Substitutions in a minibinder against an 8-oxo-dGTP diphosphatase

The binder covered a stretch of β-sheet and its bordering loops on the 8-oxo-dGTP diphosphatase of Paenibacillus, where aliphatic and aromatic side chains lay among charged and polar ones. All structures and changes in binding described here came from computation, not experiment.

The target sequence was: MLHLRKIHVALVWITDDAGNVLLVKNVKGDRTYWDLPGGAVEEGETFEQAAVREAREETGLHVVLTGLSSLREKIFSETGSHAVIVTFFAQITHGEMSCQGDPDQDIAELRWADMDTARRLMPALFEELRLSSAGDNYAYHGTV

The starting design, a three-helix minibinder of 73 residues, was: GPMTEPQFDEFVIEMAEIKRLRRAAAKATDREAARIAEELIERAERLLEAGPSGFSELGEVLTEAHDELFPGS

The two are predicted to dock like this:
Amino acid sequence: MLHLRKIHVALVWITDDAGNVLLVKNVKGDRTYWDLPGGAVEEGETFEQAAVREAREETGLHVVLTGLSSLREKIFSETGSHAVIVTFFAQITHGEMSCQGDPDQDIAELRWADMDTARRLMPALFEELRLSSAGDNYAYHGTV
Amino acid sequence: GPMTEPQFDEFVIEMAEIKRLRRAAAKATDREAARIAEELIERAERLLEAGPSGFSELGEVLTEAHDELFPGS
């Protein structure tokens, strides 16, 4: 049984009408960091289903996915894991912003951020996303 | 946050999976819960060895998984 264990993560790039992105502030022990809403894909879920569920749990918002922002792969040789991370663009349909619904209670704050602020708060993630590529012409037509 | 190191990126992604497994273990019974607890211990120990200090949540994962495997309180 010596093979890389799979990790599947869905992230959500939720924007408002002004083009700001919704960020979540995570607390892990003594450390905090900003990230996109998201988390591991659960048994029986697709990446899309995980993205919508995580948005609801971590932000209180219901969203519709509007396209694929990026697909990233990482191999963590020290822990023996192969991660696939899918980030979706999304639009809010309804709900009220709240981090109180997070089952893990790891989300301390929600924040609307412009691009300069998002880059400052999430420099590693921002650099890895394909926001500067021609990926903005990729069309995700949503679920029917 | 101020953390931009590759090790912290790995920590964030690995912790997402550990959290998934913790929730799965909470819903499971008997042999399935024990199997997940064994996987949680393995992942938490590897991540603790690889990561910097400040991982108090990993200590909670290890304690919880140990209690699942050895329930004679």

Each variant was made from, and compared with, the best design so far, called the template. Substitutions always refer to the binder.

The first variant carried Phe8→Leu in helix 1, where the phenylalanine lay against the target's Tyr33. It was predicted to be tolerated. Leucine kept that contact, suggesting that an aromatic ring was not required.

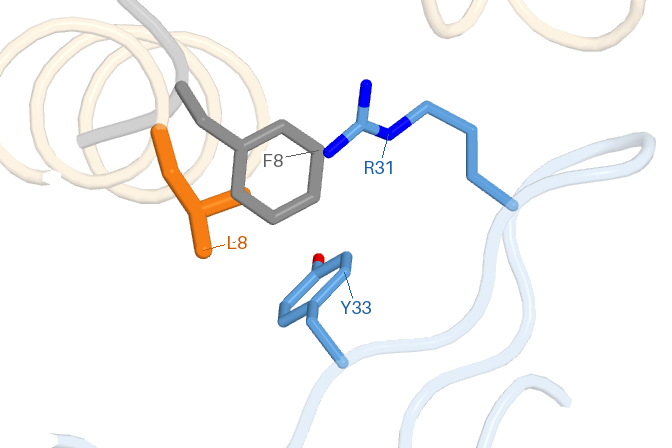
Phe8→Leu is shown near target Arg31 and Tyr33, with the old side chain gray, the new one orange and target residues blue. Dashes in these pictures mark polar contacts in a single prediction; only those that persist from model to model count as bonds in the text.

Glu10→Pro replaced a helix 1 glutamate that touched the target's Phe76, hydrogen-bonded to its Thr79 and sat near its like-charged Glu78. The variant ranked far worse and could not be placed reliably on the target. Proline lacks a backbone amide hydrogen and probably disturbed the helix.

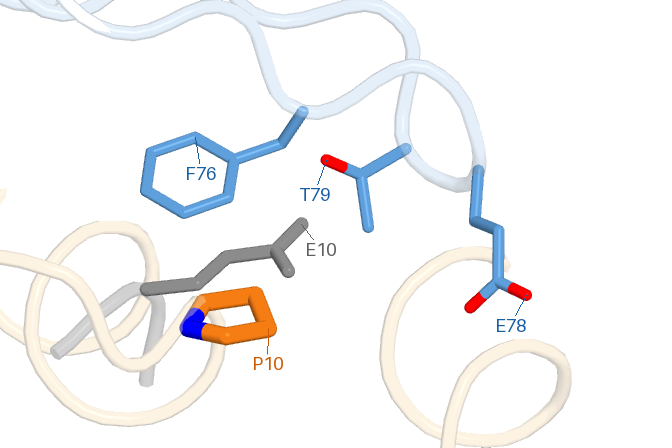
Glu10→Pro is shown with target Phe76, Glu78 and Thr79.

In helix 2, Glu42→Gln neutralized a residue that formed a salt bridge with the target's Arg5. The ranking hardly moved. Glutamine hydrogen-bonded to the same arginine, which may have made up for the lost charge pair.

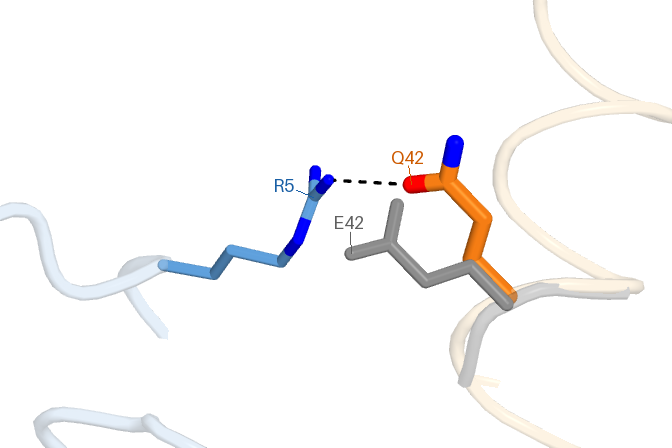
Glu42→Gln is shown with target Arg5.

Ile13→Val/Glu42→Ala removed that salt bridge and shortened a helix 1 isoleucine nestled among the target's Ile7, Lys74, Phe76 and Ile85. This variant was predicted to bind more weakly, and its position on the target was uncertain. Valine may have underfilled the hydrophobic patch, although the alanine could also have contributed.

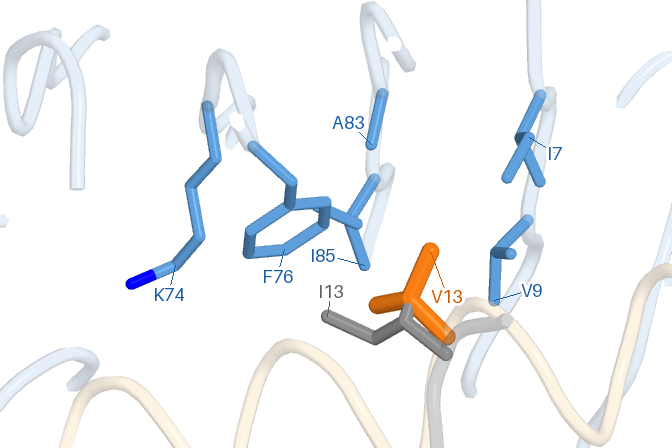
Ile13→Val is shown with target residues including Ile7, Lys74, Phe76 and Ile85.

Ala16→Glu/Lys19→Arg lay farther along helix 1. The alanine grazed the target's Val9 and Ala40, while the lysine touched target Asp104, paired with Asp106 and lay near Lys28. The combination was predicted to be severely damaging, and no dependable arrangement emerged. A new negative charge at position 16 was a plausible cause, but its effect could not be separated from that of the arginine.

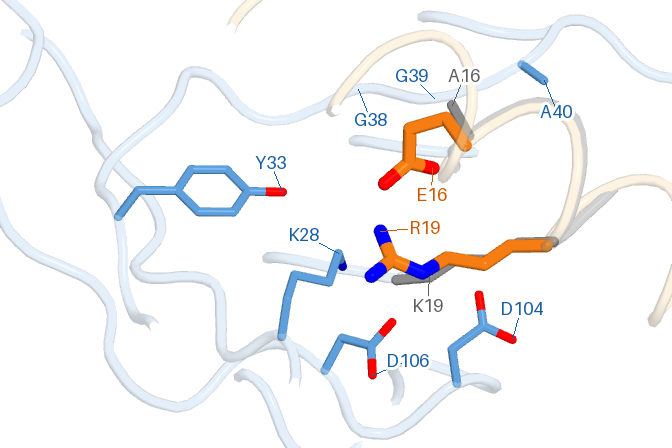
Ala16→Glu/Lys19→Arg is overlaid on the template's pose, near target Lys28, Ala40, Asp104 and Asp106.

Glu10→Trp put a large ring in place of the glutamate beside the target's Phe76 and Thr79. The modelled interaction stayed about as strong. Tryptophan lay against both residues without the hydrogen bond, so the earlier proline result probably reflected the backbone more than the loss of glutamate.

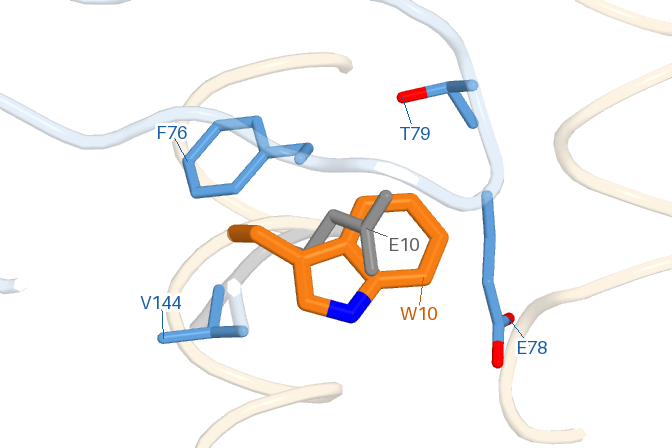
Glu10→Trp is shown with target Phe76, Glu78, Thr79 and Val144.

Gly1→Ser altered the binder's amino terminus, which had no lasting contact with the target. The variant ranked level with the template. Serine likewise found no partner.

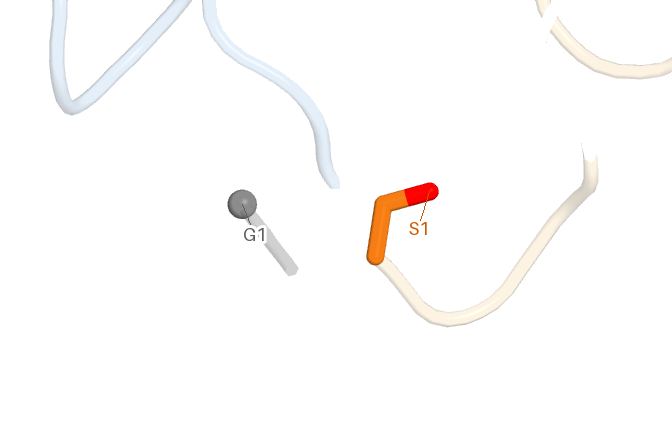
Gly1→Ser is shown with the old binder overlaid on the new pose and no target residue close enough to draw.

Gly1→Ser/Thr4→Gln also changed a loop threonine that brushed the target's Pro123 and Ala124. The pair was predicted to be tolerated. Neither new residue engaged the target consistently, suggesting that the threonine's light contact mattered little.

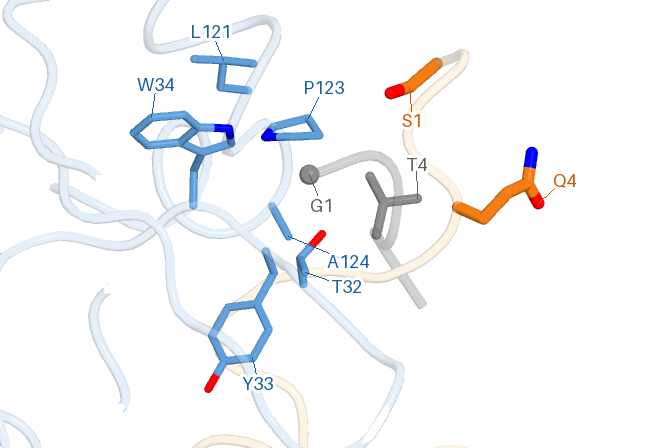
Gly1→Ser/Thr4→Gln is shown with target residues including Trp34, Pro123 and Ala124.

Thr4→Glu placed a negative charge at the same lightly engaged position. There was no appreciable change in rank. Glutamate rested against the target's Pro123, but this peripheral contact apparently added little.

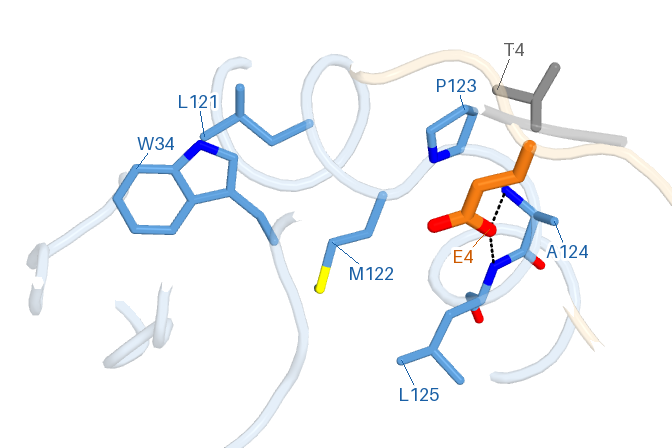
Thr4→Glu is shown with target Trp34 and Leu121 through Leu125.

Gly1→Glu put an acidic side chain on the unengaged terminus. Predicted binding was essentially unchanged. The glutamate only skimmed the target's Arg31 and formed no salt bridge, perhaps because a chain end is too mobile.

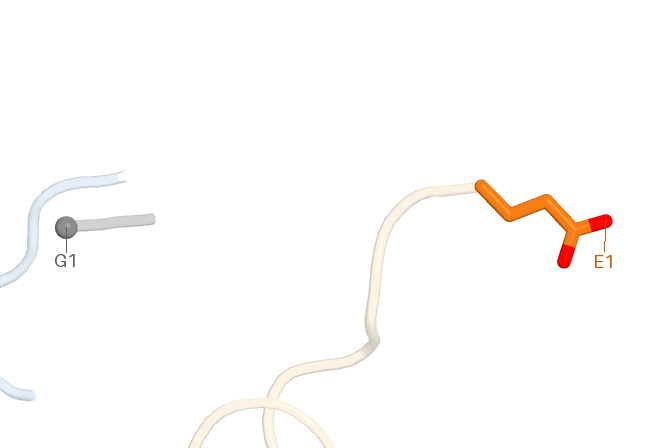
Gly1→Glu is shown with the old binder laid onto the new pose and no target residue within drawing range.

Ile13→Met/Ala50→Leu changed both the isoleucine in the target's hydrophobic patch and a helix 2 alanine that touched target Glu78. The modelled interaction became much weaker, with no well-defined placement. Flexible, unbranched methionine may have fitted the patch poorly, or leucine may have crowded the target's loop.

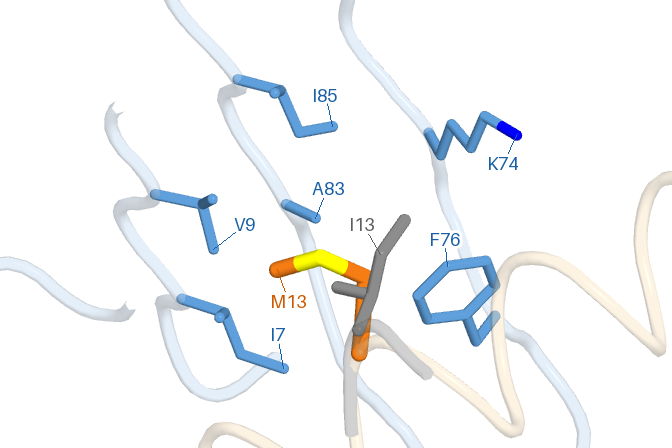
Ile13→Met is overlaid on the template's pose, among target Ile7, Val9, Lys74, Phe76, Ala83 and Ile85.

Val12→Ile lengthened a helix 1 side chain lying against the target's Tyr33. It ranked about the same as the template. Isoleucine preserved the contact, and its extra carbon seemed to find nothing further to cover.

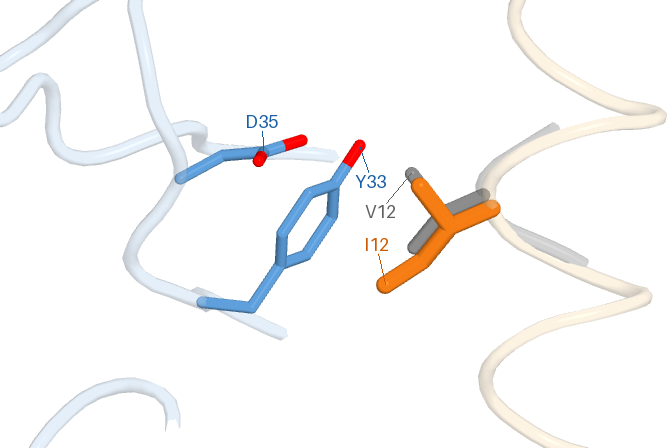
Val12→Ile is shown with target Tyr33 and Asp35.

Phe8→Trp enlarged another partner of the target's Tyr33. The substitution was predicted to be neutral. Tryptophan reached target Arg31 as well, while the binder's Arg46 lost a hydrogen bond to the backbone of target Thr79. Together with the leucine variant, this suggested that position 8 accepted hydrophobic side chains of quite different sizes.

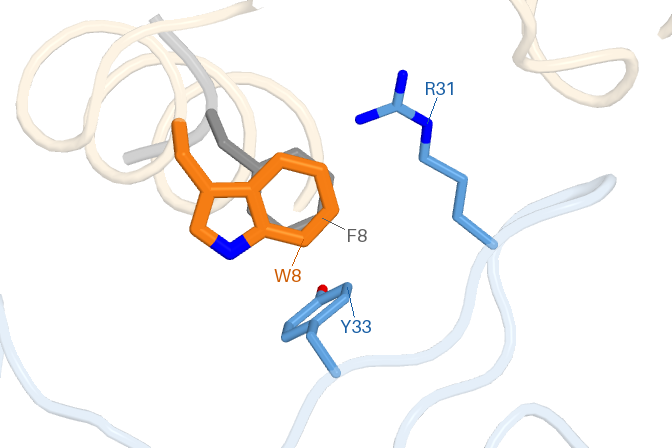
Phe8→Trp is shown with target Arg31 and Tyr33.

Ile13→Ala/Pro52→Phe cut the isoleucine in the hydrophobic patch back to a methyl group and replaced a helix 3 proline in glancing contact with target Arg31. The variant was predicted to bind far more weakly, and its contacts could not be assigned with confidence. Every variant that altered Ile13 had lost ground, which pointed to a need for its size and shape, though each had carried a second substitution.

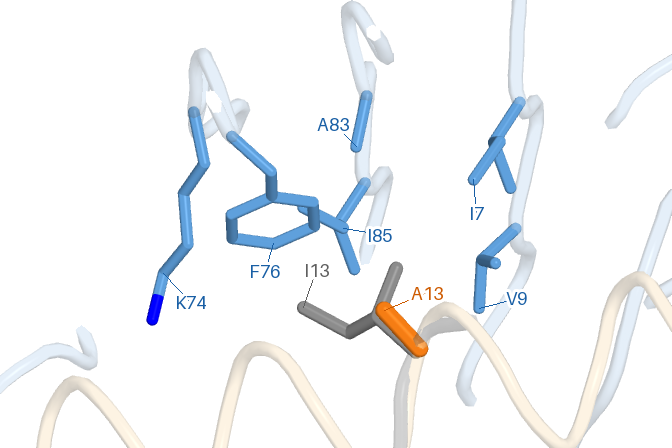
Ile13→Ala is overlaid on the template's pose, with target residues including Ile7, Phe76 and Ile85.

Gly1→Ser/Ser53→Thr combined the terminal substitution with one in helix 3, where the serine just reached the target's Arg31. The ranking held steady, and the starting design remained the template. Neither new residue kept a target contact, consistent with both lying outside the working interface.

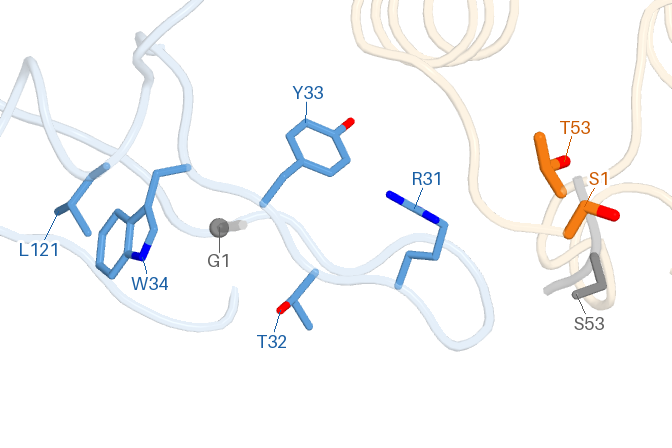
Gly1→Ser/Ser53→Thr is shown with target Arg31 through Trp34 and Leu121.

Phe11→Ile exchanged a helix 1 ring, in faint contact with the target's Lys28, for a branched aliphatic side chain. It was predicted to be strongly advantageous, and the variant became the template. Ile11 settled against target Arg31, and the binder shifted on the surface. Its Glu10 gained packing against target Thr79 and its Ile13 reached target Ala83, while its Glu14 took over from its Glu42 as the salt-bridge partner of target Arg5. The contacts of binder Ile13 with target Lys74 and binder Glu14 with target Phe76 were lost. The benefit probably came from this reseating as a whole more than from the isoleucine's own contact.

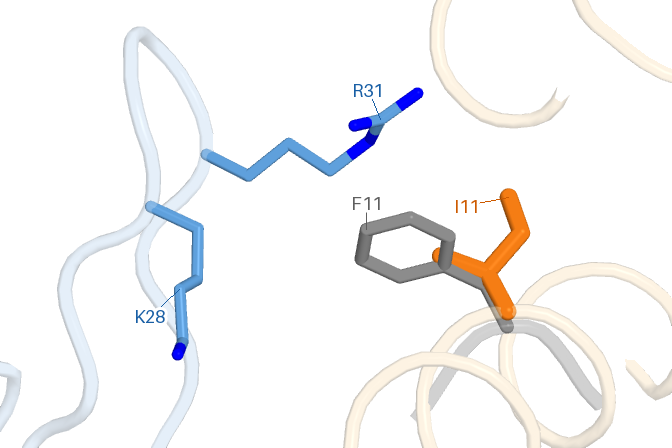
Phe11→Ile is shown with target Lys28 and Arg31.

On this template, Gly59→Glu added a side chain in helix 3, where the glycine backbone hydrogen-bonded to the target's Arg5. The variant ranked far worse and was set aside. Glutamate made no stable contact, and the binder moved again. Its Glu10, Ile11 and Ile13 lost their newly gained packing, and its Glu42 paired with target Arg5 once more. The side chain may have prevented the close approach of helix 3 that glycine allowed.

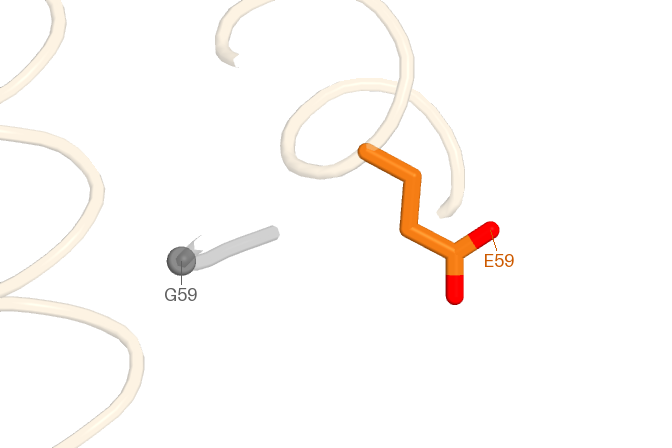
Gly59→Glu is shown with the old binder superimposed on the new pose and no target residue near enough to draw.

Ile11→Phe/Glu39→Arg restored the ring where isoleucine touched the target's Arg31, and reversed a charge in helix 2 that had no regular target partner. The variant was predicted to bind more tightly and became the template. Phe11 now lay against target Lys28, Arg31 and Tyr33. The binder's Glu45 gained a salt bridge to target Lys28, and its Glu49 a backbone hydrogen bond with target Arg31.

Because position 11 was back to its original residue, only Arg39 distinguished this variant from the starting design. Yet the arginine made no persistent target contact, so its own contacts did not explain the gain. It may have acted indirectly, by altering the charge balance or helix arrangement within the binder.

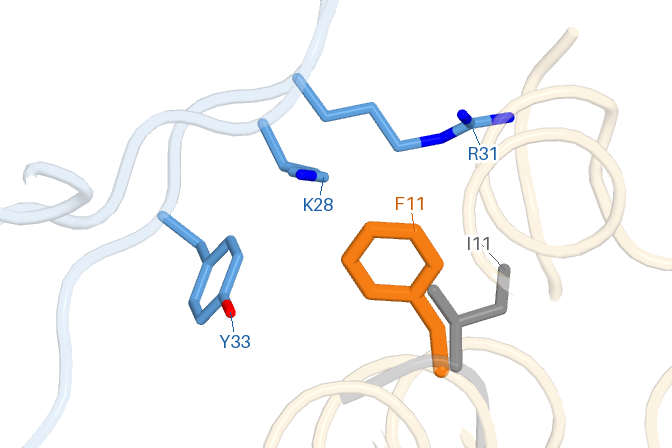
Ile11→Phe is shown with target Lys28, Arg31 and Tyr33.

Ala16→Arg/Glu38→Arg replaced a helix 1 alanine that lightly touched the target's Ala40 and a helix 2 glutamate with no settled contact. The pair was predicted to be tolerated without advantage, and the template was retained. Arg16 lay against target Val9 and Gly39, formed a salt bridge with target Asp35 and hydrogen-bonded to the backbone of target Gly38, while Arg38 stayed unengaged. The cost of desolvating and ordering a long charged side chain may have offset these contacts. The nearby aspartate also suggested that any harm from the earlier glutamate at position 16 arose from charge more than size.

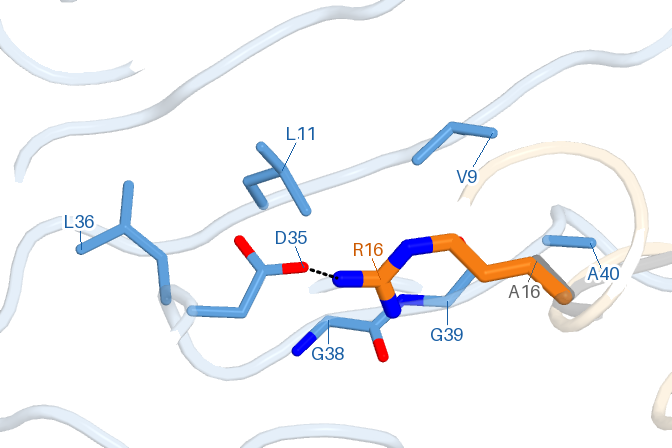
Ala16→Arg is shown with target residues including Val9, Asp35, Gly38, Gly39 and Ala40.

The best design overall was therefore the Ile11→Phe/Glu39→Arg variant. It differed from the start only by Glu39→Arg, yet ranked far better, and its interface was predicted with confidence.

Its sequence was: GPMTEPQFDEFVIEMAEIKRLRRAAAKATDREAARIAERLIERAERLLEAGPSGFSELGEVLTEAHDELFPGS

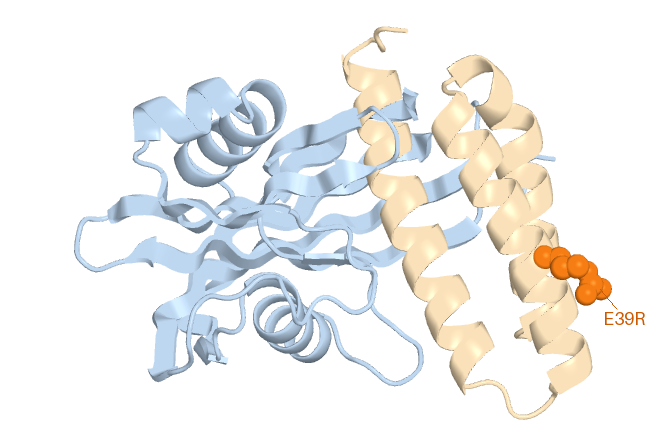
The final complex is shown with the target pale blue, the binder pale orange and the side chain that differs from the start as orange spheres.

The predictions favored a binder that laid helix 1 across the target's sheet, with Ile13 fitted among target Ile7, Phe76, Ala83 and Ile85. Hydrophobic residues at binder positions 8 and 12 covered target Tyr33, with some latitude in size, and either isoleucine or phenylalanine at position 11 could meet target Arg31, depending on how the binder sat. Around this core, binder Asp9 paired with target Lys74, and binder Glu14 with target Arg5, Thr79 and Ser81, while position 10 accepted glutamate or tryptophan. The binder's basic Lys19, Arg22, Arg23 and Lys27 faced the target's acidic Glu42, Glu57, Asp104 and Asp106. In the best design, binder Glu45 met target Lys28, binder Phe55 and Leu58 covered target Thr79, and arginine was preferred to glutamate at position 39, outside the contact surface.

The predictions argued against proline at binder position 10 and against glutamate in place of Gly59. Less certainly, because the substitutions came in pairs, they also argued against replacing Ile13 or putting an acid at position 16. They gave little reward for changes to the amino-terminal loop, and favored designs in which the whole binder was well seated over those that merely added a local contact.